# Minibinder mutations against a Lactobacillaceae tyrosine-protein phosphatase

Target, a tyrosine-protein phosphatase from Lactobacillaceae: MIDVHSHLLPNIDDGSSSLEASIQLARVAVMEGITHSLVTPHHMDGQYINHAADVINLTAVFQTELDRLAIPLTVFPAQEVRLTSELLTALDAGDILTTDTQGRFLLVELPANEVPLYTSEILFQLQQRGITPVIVHPERNHRLMQETRLLYDLVSQGAYTQVTASSYVGVFGKAVMAFSEDIIRHGLAQIIASDAHRLPGRQYNMAKAFEKLVATYGTGLATEFNENAKALINGTSVSRQQIVPIKKKRLFSAY

Starting minibinder: MEFKKDLLMLLLKAPNPEALEEYEKGGEEGLRRYLRKFFKEHNLKNEELYLEAFKRVIERRRRR

Predicted starting complex, target first:
């Protein structure tokens, strides 16, 4: 499995707190069947600033340690960038790191409780620069839960999304799980990734999520999601299902 | 090599001896010329960002 979203670098965000913790996370990733992982620290989220050149250097240092310990995990640098009014300025300054070598895909995080009014404009401006935005963990955004049409609109405008493995298997509760299931069912996600931070509580769950994906949709969709993760790293074409809006069945849709 | 990012990690992790030689000969500008050629040849982007990262590799080696 390929994991495109994790916080494995030590002591630079709310993920791993030490090199020892990072090594433990890497060993768990290998046991989950992960062979390649992006490391995607928070950048410009109001709490953390992790400059692109620092992330690249720290990832190389971490890979050297994994090789020394004979841990069969390959790590690559990326960022989880908060969607702020300053994102385009940081991009033009060369401080934004795409998932790939071609400048094609960027992991973008929305604030947990809102979709800022400038979201569509910034996503459009990224695409004008040849960058496809990948909205991470849309199932954990409270505003998107209340207004699922807003997610459909963002995806129809060219965004991709990544669902978190732990969301899909119920670790964050029934509402988040149900929203994750609807996102995938309606073609609104192209990737499942761990967003692993710490043990316990913010673990991988990638194996369980892919088992659920196979049990629900068969091996074809699970293969497509893993090939999409590989394409994200390589800057190649990501496969998309036909997208359909999530329809509310009752006066109040309980997630 | 299944991932083009492996080329970039090999450039930094066990520093590419040609890149290091060009830095020794012509400093930052020598390394920049080498990286531009390397990135163009492999259809890679963001060579200035990797230049900054490579300078950190050189600093670590000097402290040894």
């Amino acid at each position: 499995m390929i994991d495109v979203h994790s916080h494995l670098l030590p002591n630079i965000d709310d993920g791993s707190s030490s090199l020892e913790a990072s090594i433990q996370l890497a060993r768990v990733a290998v046991m989950e069947g992960i062979t390649h992982s992006l490391v995607t620290p928070h950048h410009m989220d109001g709490q953390y600033i992790n400059h692109a050149a620092d992330v690249i250097n720290l990832t190389a240092v971490f890979q050297t340690e994994l090789d020394r310990l004979a841990i069969p995990l390959t790590v690559f640098p990326a960022q989880e960038v908060r969607l702020t009014s300053e994102l385009l300025t940081a991009l033009d300054a060369g401080d934004i790191l795409t998932t790939d070598t071609q400048g094609r895909f960027l992991l973008v995080e929305l604030p947990a409780n809102e979709v800022p009014l400038y979201t569509s404009e910034i996503l459009f401006q990224l695409q004008q620069r040849g960058i496809t935005p990948v909205i991470v963990h849309p199932e954990r955004n409270h505003r998107l839960m209340q207004e699922t049409r807003l997610l459909y609109d963002l995806v129809s405008q060219g965004a991709y999304t990544q669902v978190t493995a732990s969301s899909y298997v119920g670790v964050f509760g029934k509402a988040v799980m149900a929203f994750s299931e609807d996102i995938i069912r309606h073609g609104l996600a192209q990737i499942i990734a761990s967003d692993a931070h710490r043990l316990p509580g913010r673990q991988y769950n990638m194996a369980k999520a892919f088992e659920k994906l196979v049990a629900t949709y068969g091996t074809g969709l699970a293969t497509e999601f893993n090939e999409n993760a590989k394409a994200l790293i390589n800057g190649t074409s990501v496969s998309r299902q036909q997208i359909v809006p999530i329809k509310k069945k009752r006066l109040f849709s309980a997630y | 090599m299944e991932f083009k990012k492996d080329l970039l990690m090999l450039l930094l992790k066990a520093p590419n001896p040609e890149a290091l030689e060009e830095y020794e000969k012509g400093g930052e500008e020598g390394l920049r010329r080498y990286l531009r050629k390397f990135f163009k040849e492999h259809n890679l982007k963001n060579e200035e960002l990797y230049l900054e990262a490579f300078k950190r590799v050189i600093e670590r080696r000097r402290r040894r």

All structures and outcomes here come from computation rather than experiment.

## The binder's first and fourth helices

Q: In the binder's first helix, Lys5 lies against target Phe76, Asp100, Thr101 and Ile233 and hydrogen-bonds to the target backbone at Pro77 and Thr99. Met9 touches target Thr59, Ala60 and Phe76, while Leu12 grazes Ile56 and Ala60. Can Lys5Leu/Met9Trp/Leu12Ile be regarded as beneficial?

A: No, it is predicted to be detrimental. Leu5 cannot make lysine's hydrogen bonds, Trp9 trades target Phe76 for Gln63, and Ile12 stays peripheral. Thinner coverage of Phe76 may contribute, though the three mutations cannot be separated.

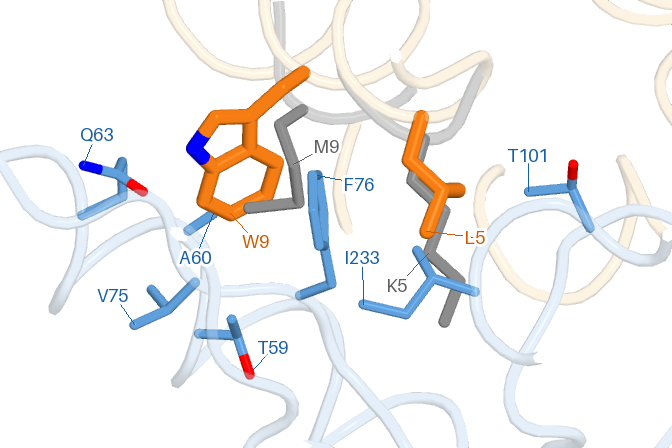
Met9Trp and Lys5Leu near target Thr59, Ala60, Phe76 and Thr101, with old side chains gray, new ones orange and target residues blue. These views use one predicted model apiece and draw its polar contacts as dashes; the discussion ignores those that don't recur across predictions.

Q: Binder Tyr50, in the fourth helix, rests on target Ile56. How does binding shift, if at all, with Tyr50Phe?

A: Predicted binding shifts downward. The ring still meets Ile56, but binder Leu49 and Arg56 lose some packing. The contacts do not explain why the hydroxyl matters.

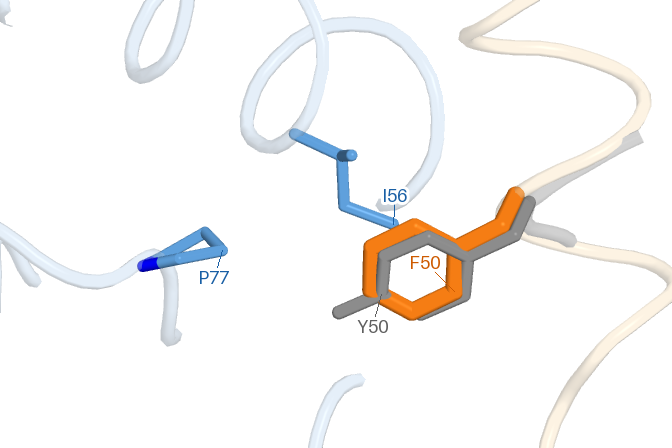
Tyr50Phe beside target Ile56 and Pro77.

Q: Return to binder Lys5, in the patch around target Phe76 and Thr101. In what direction, if any, would Lys5His move binding?

A: Upward, by prediction, and this becomes the parent sequence. His5 keeps target Phe76, Thr101, Ile233 and the hydrogen bond to Thr99, while binder Leu8 and Leu12 gain packing. A flat ring may suit this partly hydrophobic patch better than a flexible, charged chain.

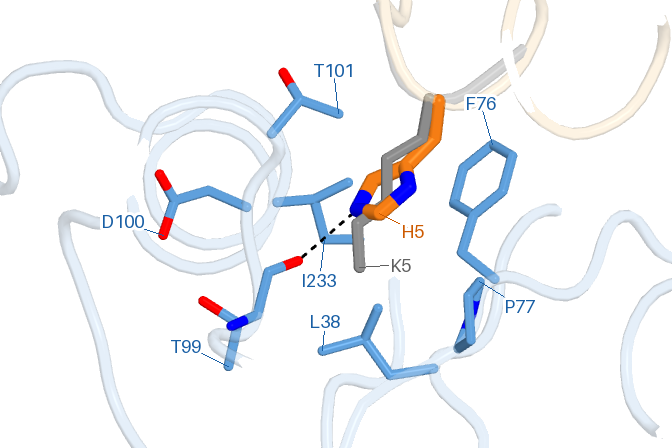
Lys5His among target Phe76, Thr99, Thr101 and Ile233.

## The binder's loops and flanking helices

Q: Binder Lys13 and Arg56 form salt bridges with target Asp67 and Asp54, respectively, and binder Lys45 pairs its backbone with target Thr101. Is Lys13Ala/Lys45Pro/Arg56Asn affinity-enhancing, affinity-reducing or neutral?

A: Strongly affinity-reducing in the prediction. Both salt bridges disappear, and Pro45, lacking an amide hydrogen, loses the backbone bond. Any of these losses could contribute.

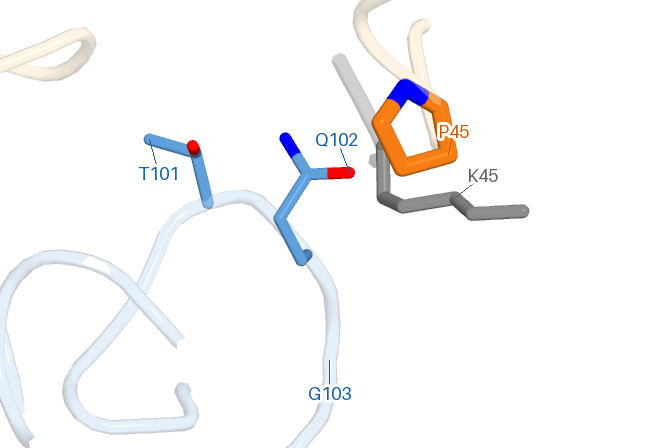
Lys45Pro beside target Thr101, Gln102 and Gly103.

Q: Binder Leu12 touches target Ala60, Leu44 in the loop touches target Thr101, and Arg56 pairs with target Asp54. How would you describe the impact of Leu12Asp/Leu44Gln/Arg56Leu?

A: Most likely very negative, as no reliable binding pose is predicted. Making two greasy contacts polar while removing a salt bridge's positive partner plausibly mismatches all three sites.

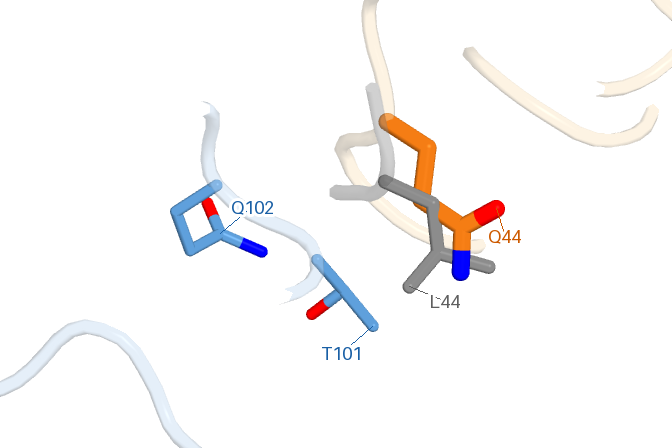
Leu44Gln, laid onto the parent's pose, near target Thr101 and Gln102.

Q: Besides Leu44 on target Thr101, the binder has Ala53 against target Ile56 and Arg60 hydrogen-bonded to target Asn57. Would Leu44Asn/Ala53Ile/Arg60Tyr be beneficial?

A: No, it is predicted to be highly detrimental, with no dependable placement of the binder. Isoleucine might crowd alanine's space, but the other mutations could equally be responsible.

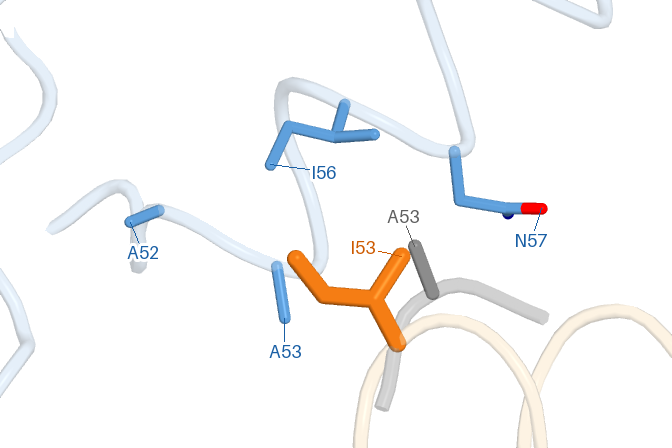
Ala53Ile, laid onto the parent's pose, near target Ala53, Ile56 and Asn57.

Q: Phe3, in the binder's N-terminal loop, nestles among target Ile2, His36, Phe76, Lys230, Ile233 and Asn234. How does binding shift with Phe3Val?

A: It shifts sharply downward in the model, which finds no convincing complex. This single mutation suggests that Phe3 is an anchor, filling a pocket that valine is too small to span.

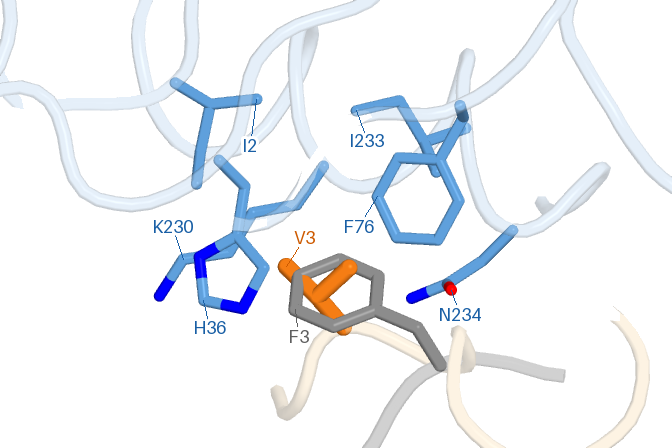
Phe3Val among target Ile2, His36, Phe76, Lys230 and Ile233.

Q: Binder His5 sits by target Phe76 and Thr101, Asn43 bonds through its backbone to target Gln102, and Leu49 touches target Ala52. Which way would His5Phe/Asn43Gly/Leu49Ile move binding?

A: Upward, as modelled, and all three enter the parent sequence. Phe5 gives up target Thr99 and Ile233 but adds Pro77 and Asp100. Gly43 keeps the backbone bond, which needs no side chain, and Ile49 only brushes the target. The more hydrophobic ring may help, although its contribution is not isolated.

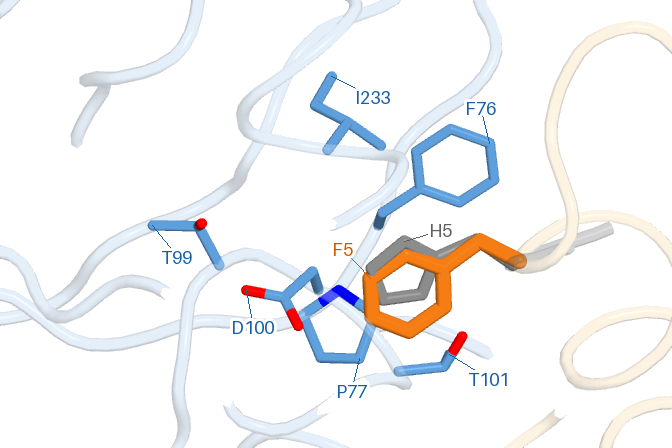
His5Phe among target Phe76, Pro77, Asp100 and Thr101.

## The target helix around Asp67 and loop around Thr101

Q: Binder Lys13 touches target Gln63 and pairs with Asp67. How would you classify Lys13Arg?

A: Affinity-enhancing, by prediction, so Arg13 joins the parent sequence. It preserves both contacts, reaches target Ala60 and hydrogen-bonds to Thr64. Its broad guanidinium group probably serves neighboring polar partners together more readily than lysine's amine.

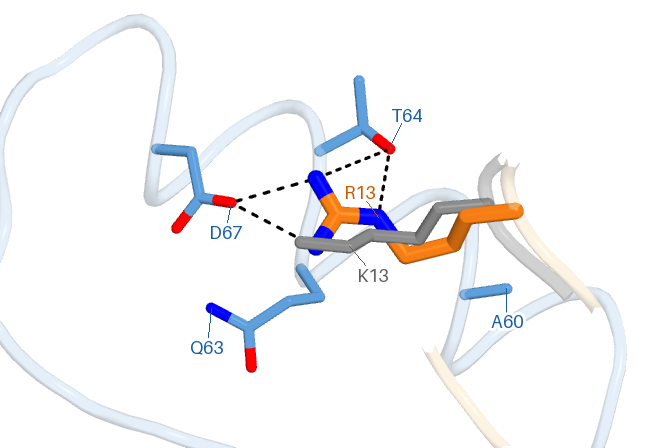
Lys13Arg facing target Ala60, Gln63, Thr64 and Asp67.

Q: Binder Leu44 leans on target Thr101. What is the impact of Leu44Val?

A: Negative, the prediction suggests. Val44 still touches Thr101, though binder Ala53 loses a backbone hydrogen bond to target Asn57. The shorter side chain may seat the loop differently, but the local contacts give no clear explanation.

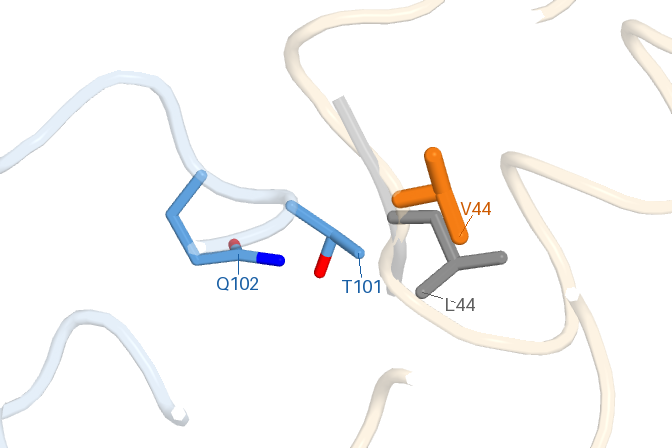
Leu44Val beside target Thr101 and Gln102.

Q: Binder Lys4 bonds through its backbone to target Asn234. Binder Leu8 skims target Thr101, and Asn46 skims target Gln102 and Gly103. Can Lys4Pro/Leu8Ile/Asn46Gln be regarded as beneficial?

A: Yes, it is predicted to be beneficial, and the parent sequence takes all three. Pro4 forfeits the backbone bond, but Ile8 settles onto Thr101. Gln46 lies along Gln102 and hydrogen-bonds to target Thr98 and the Gly103 backbone. Its extra methylene plausibly brings the amide within reach, though the gain belongs to the combination.

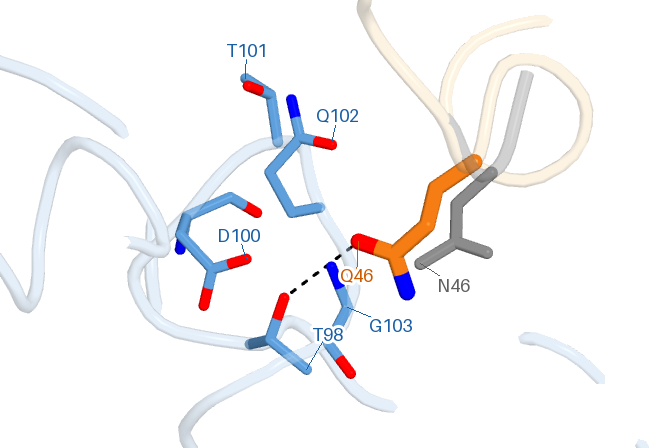
Asn46Gln beside target Thr98, Gln102 and Gly103.

Q: Binder Pro4 lightly touches target Asn234, Lys45 pairs its backbone with target Thr101, and Tyr50 rests on target Ile56. How does binding shift with Pro4Thr/Lys45Asn/Tyr50Phe?

A: Predicted binding shifts far downward. Yet Thr4 gains hydrogen bonds to Thr101 and Asn234, Asn45 adds one to target Gln102, and Phe50 retains Ile56. The contacts do not account for the drop, although Tyr50Phe is also unfavorable alone.

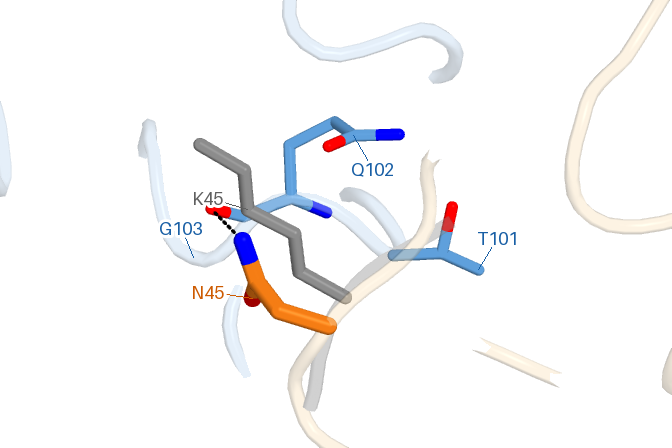
Lys45Asn beside target Thr101, Gln102 and Gly103.

## The fourth helix, Gln46 and the binder's N-terminus

Q: Binder Ala53 fits against target Ile56, and its backbone bonds to target Asn57. In what direction would Ala53Gly move binding?

A: Steeply downward, according to the model. Gly53 scarcely reaches Ile56, and the hydrogen bond is gone. Removing the methyl group probably costs both snug packing and helix stability.

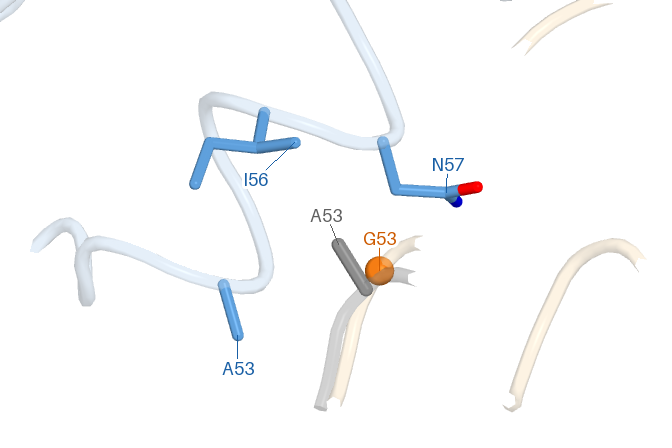
Ala53Gly facing target Ala53, Ile56 and Asn57.

Q: Binder Pro4 lies near target Asn234, Arg13 engages target Thr64 and Asp67, and Gln46 bonds to target Thr98 and Gly103. Is Pro4Arg/Arg13Lys/Gln46Asn affinity-enhancing, affinity-reducing or neutral?

A: Affinity-reducing, as computed. Arg4 makes only glancing contacts, Lys13 keeps just the salt bridge, and Asn46 loses both hydrogen bonds. This fits the earlier predicted advantage of arginine at 13 and suggests that reach matters at 46.

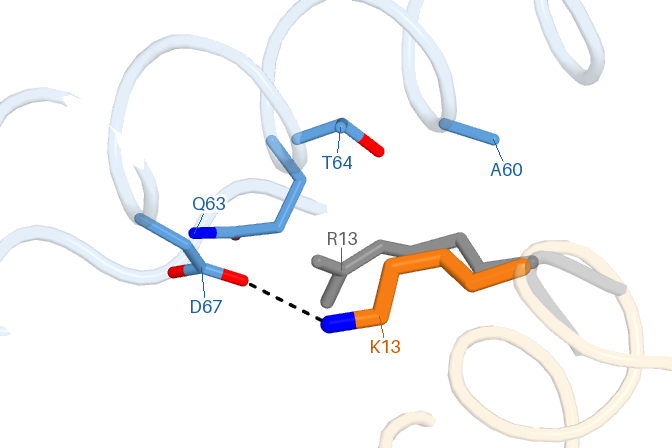
Arg13Lys facing target Ala60, Gln63, Thr64 and Asp67.

Q: Binder Phe3 occupies the pocket by target His36, Gln46 bonds to target Thr98 and Gly103, and Arg56 pairs with target Asp54. How would you describe the impact of Phe3Ile/Gln46Arg/Arg56Tyr?

A: Most likely severely negative, with no trustworthy pose predicted. Losing the ring echoes Phe3Val, but the altered loop contact and the removed charge may also count.

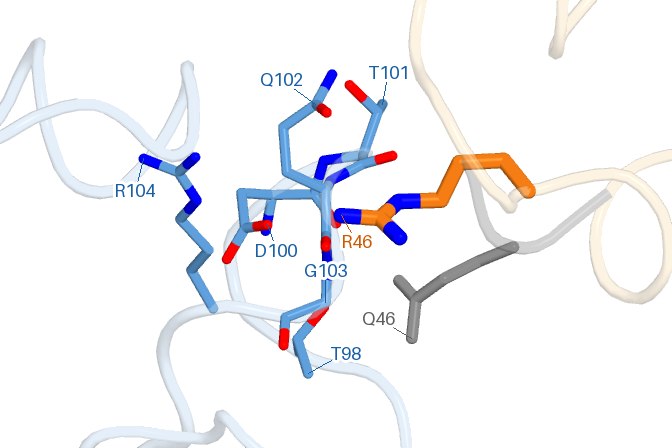
Gln46Arg, laid onto the parent's pose, near target Thr98, Gln102, Gly103 and Arg104.

Q: Binder Glu2 pairs with target Lys230 and bonds to Asn234, Gln46 meets target Thr98 and Gly103, and Glu52 touches target Ala53. Is Glu2Tyr/Gln46Asp/Glu52Pro beneficial?

A: No, it is expected to be detrimental. Tyr2 has no lasting target contact, Asp46 keeps only the Gly103 bond, and Pro52 hardly meets the target. Lost polar contacts and a proline inside a helix are both plausible causes.

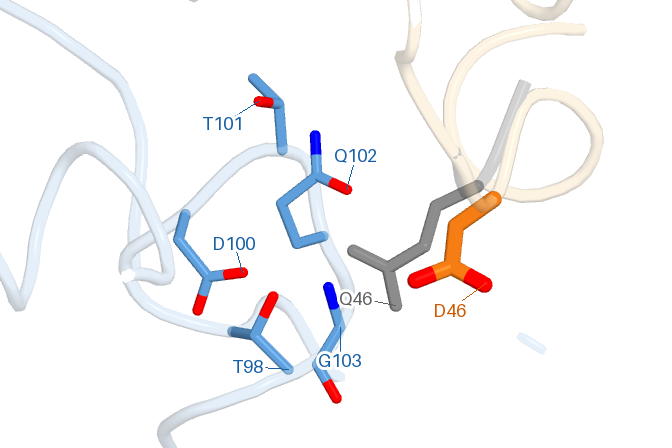
Gln46Asp beside target Thr98, Gln102 and Gly103.

Q: Binder Phe3 and Phe5 both contact target Phe76, and Glu52 touches target Ala53. How does binding shift with Phe3Gly/Phe5Ile/Glu52Asp?

A: It shifts far downward in the prediction. Gly3 holds nothing steadily, Ile5 loses target Pro77 and Asp100, and Asp52 makes only faint contact. Binder Met1 moves toward the vacated pocket, apparently a poor substitute for the ring, while Glu2 loses its salt bridge.

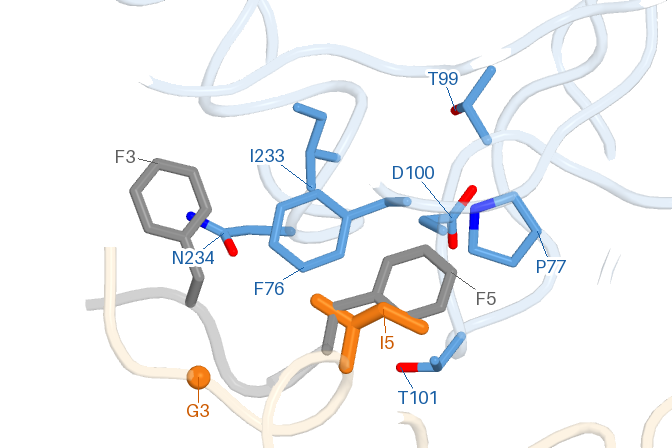
Phe5Ile and Phe3Gly near target Phe76, Pro77, Thr101 and Ile233.

## What the target wants from a binder

The best design is the parent sequence from trial 11, predicted with a confident interface to bind far better than the start. It carries Lys4Pro/Lys5Phe/Leu8Ile/Lys13Arg/Asn43Gly/Asn46Gln/Leu49Ile.

Its sequence: MEFPFDLIMLLLRAPNPEALEEYEKGGEEGLRRYLRKFFKEHGLKQEEIYLEAFKRVIERRRRR

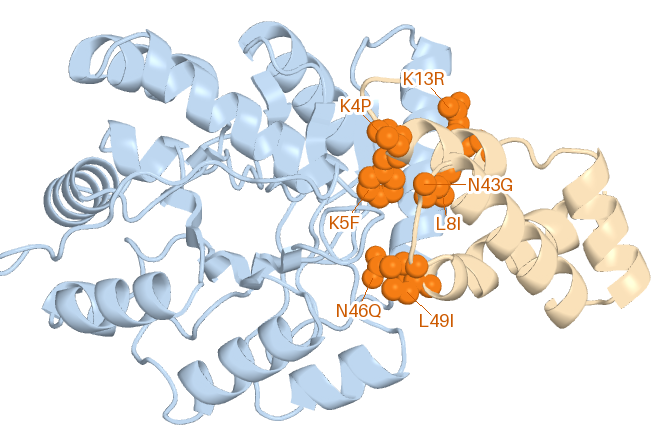
The whole final complex, with the target pale blue, the binder pale orange and side chains that differ from the start as orange spheres.

The predictions favor rings around target Phe76: phenylalanine at binder position 3, and phenylalanine or histidine at 5, with Met9 alongside. Against target Ile56, they favor the binder's Tyr50 and the methyl group of its Ala53.

Among polar contacts, they favor binder Arg13 for target Thr64 and Asp67. The best design also keeps binder Glu2 opposite target Lys230 and binder Arg56 opposite target Asp54, though neither is tested alone. Along the target's Thr98 to Gly103 loop, the preferred binder has Leu44, a backbone free to hydrogen-bond at 45 and, on evidence from combined mutations, Gln46.

The predictions argue against shrinking binder Phe3, Leu44 or Ala53, removing the Tyr50 hydroxyl, or giving up the salt bridges. Extra hydrogen bonds alone do not guarantee better predicted binding.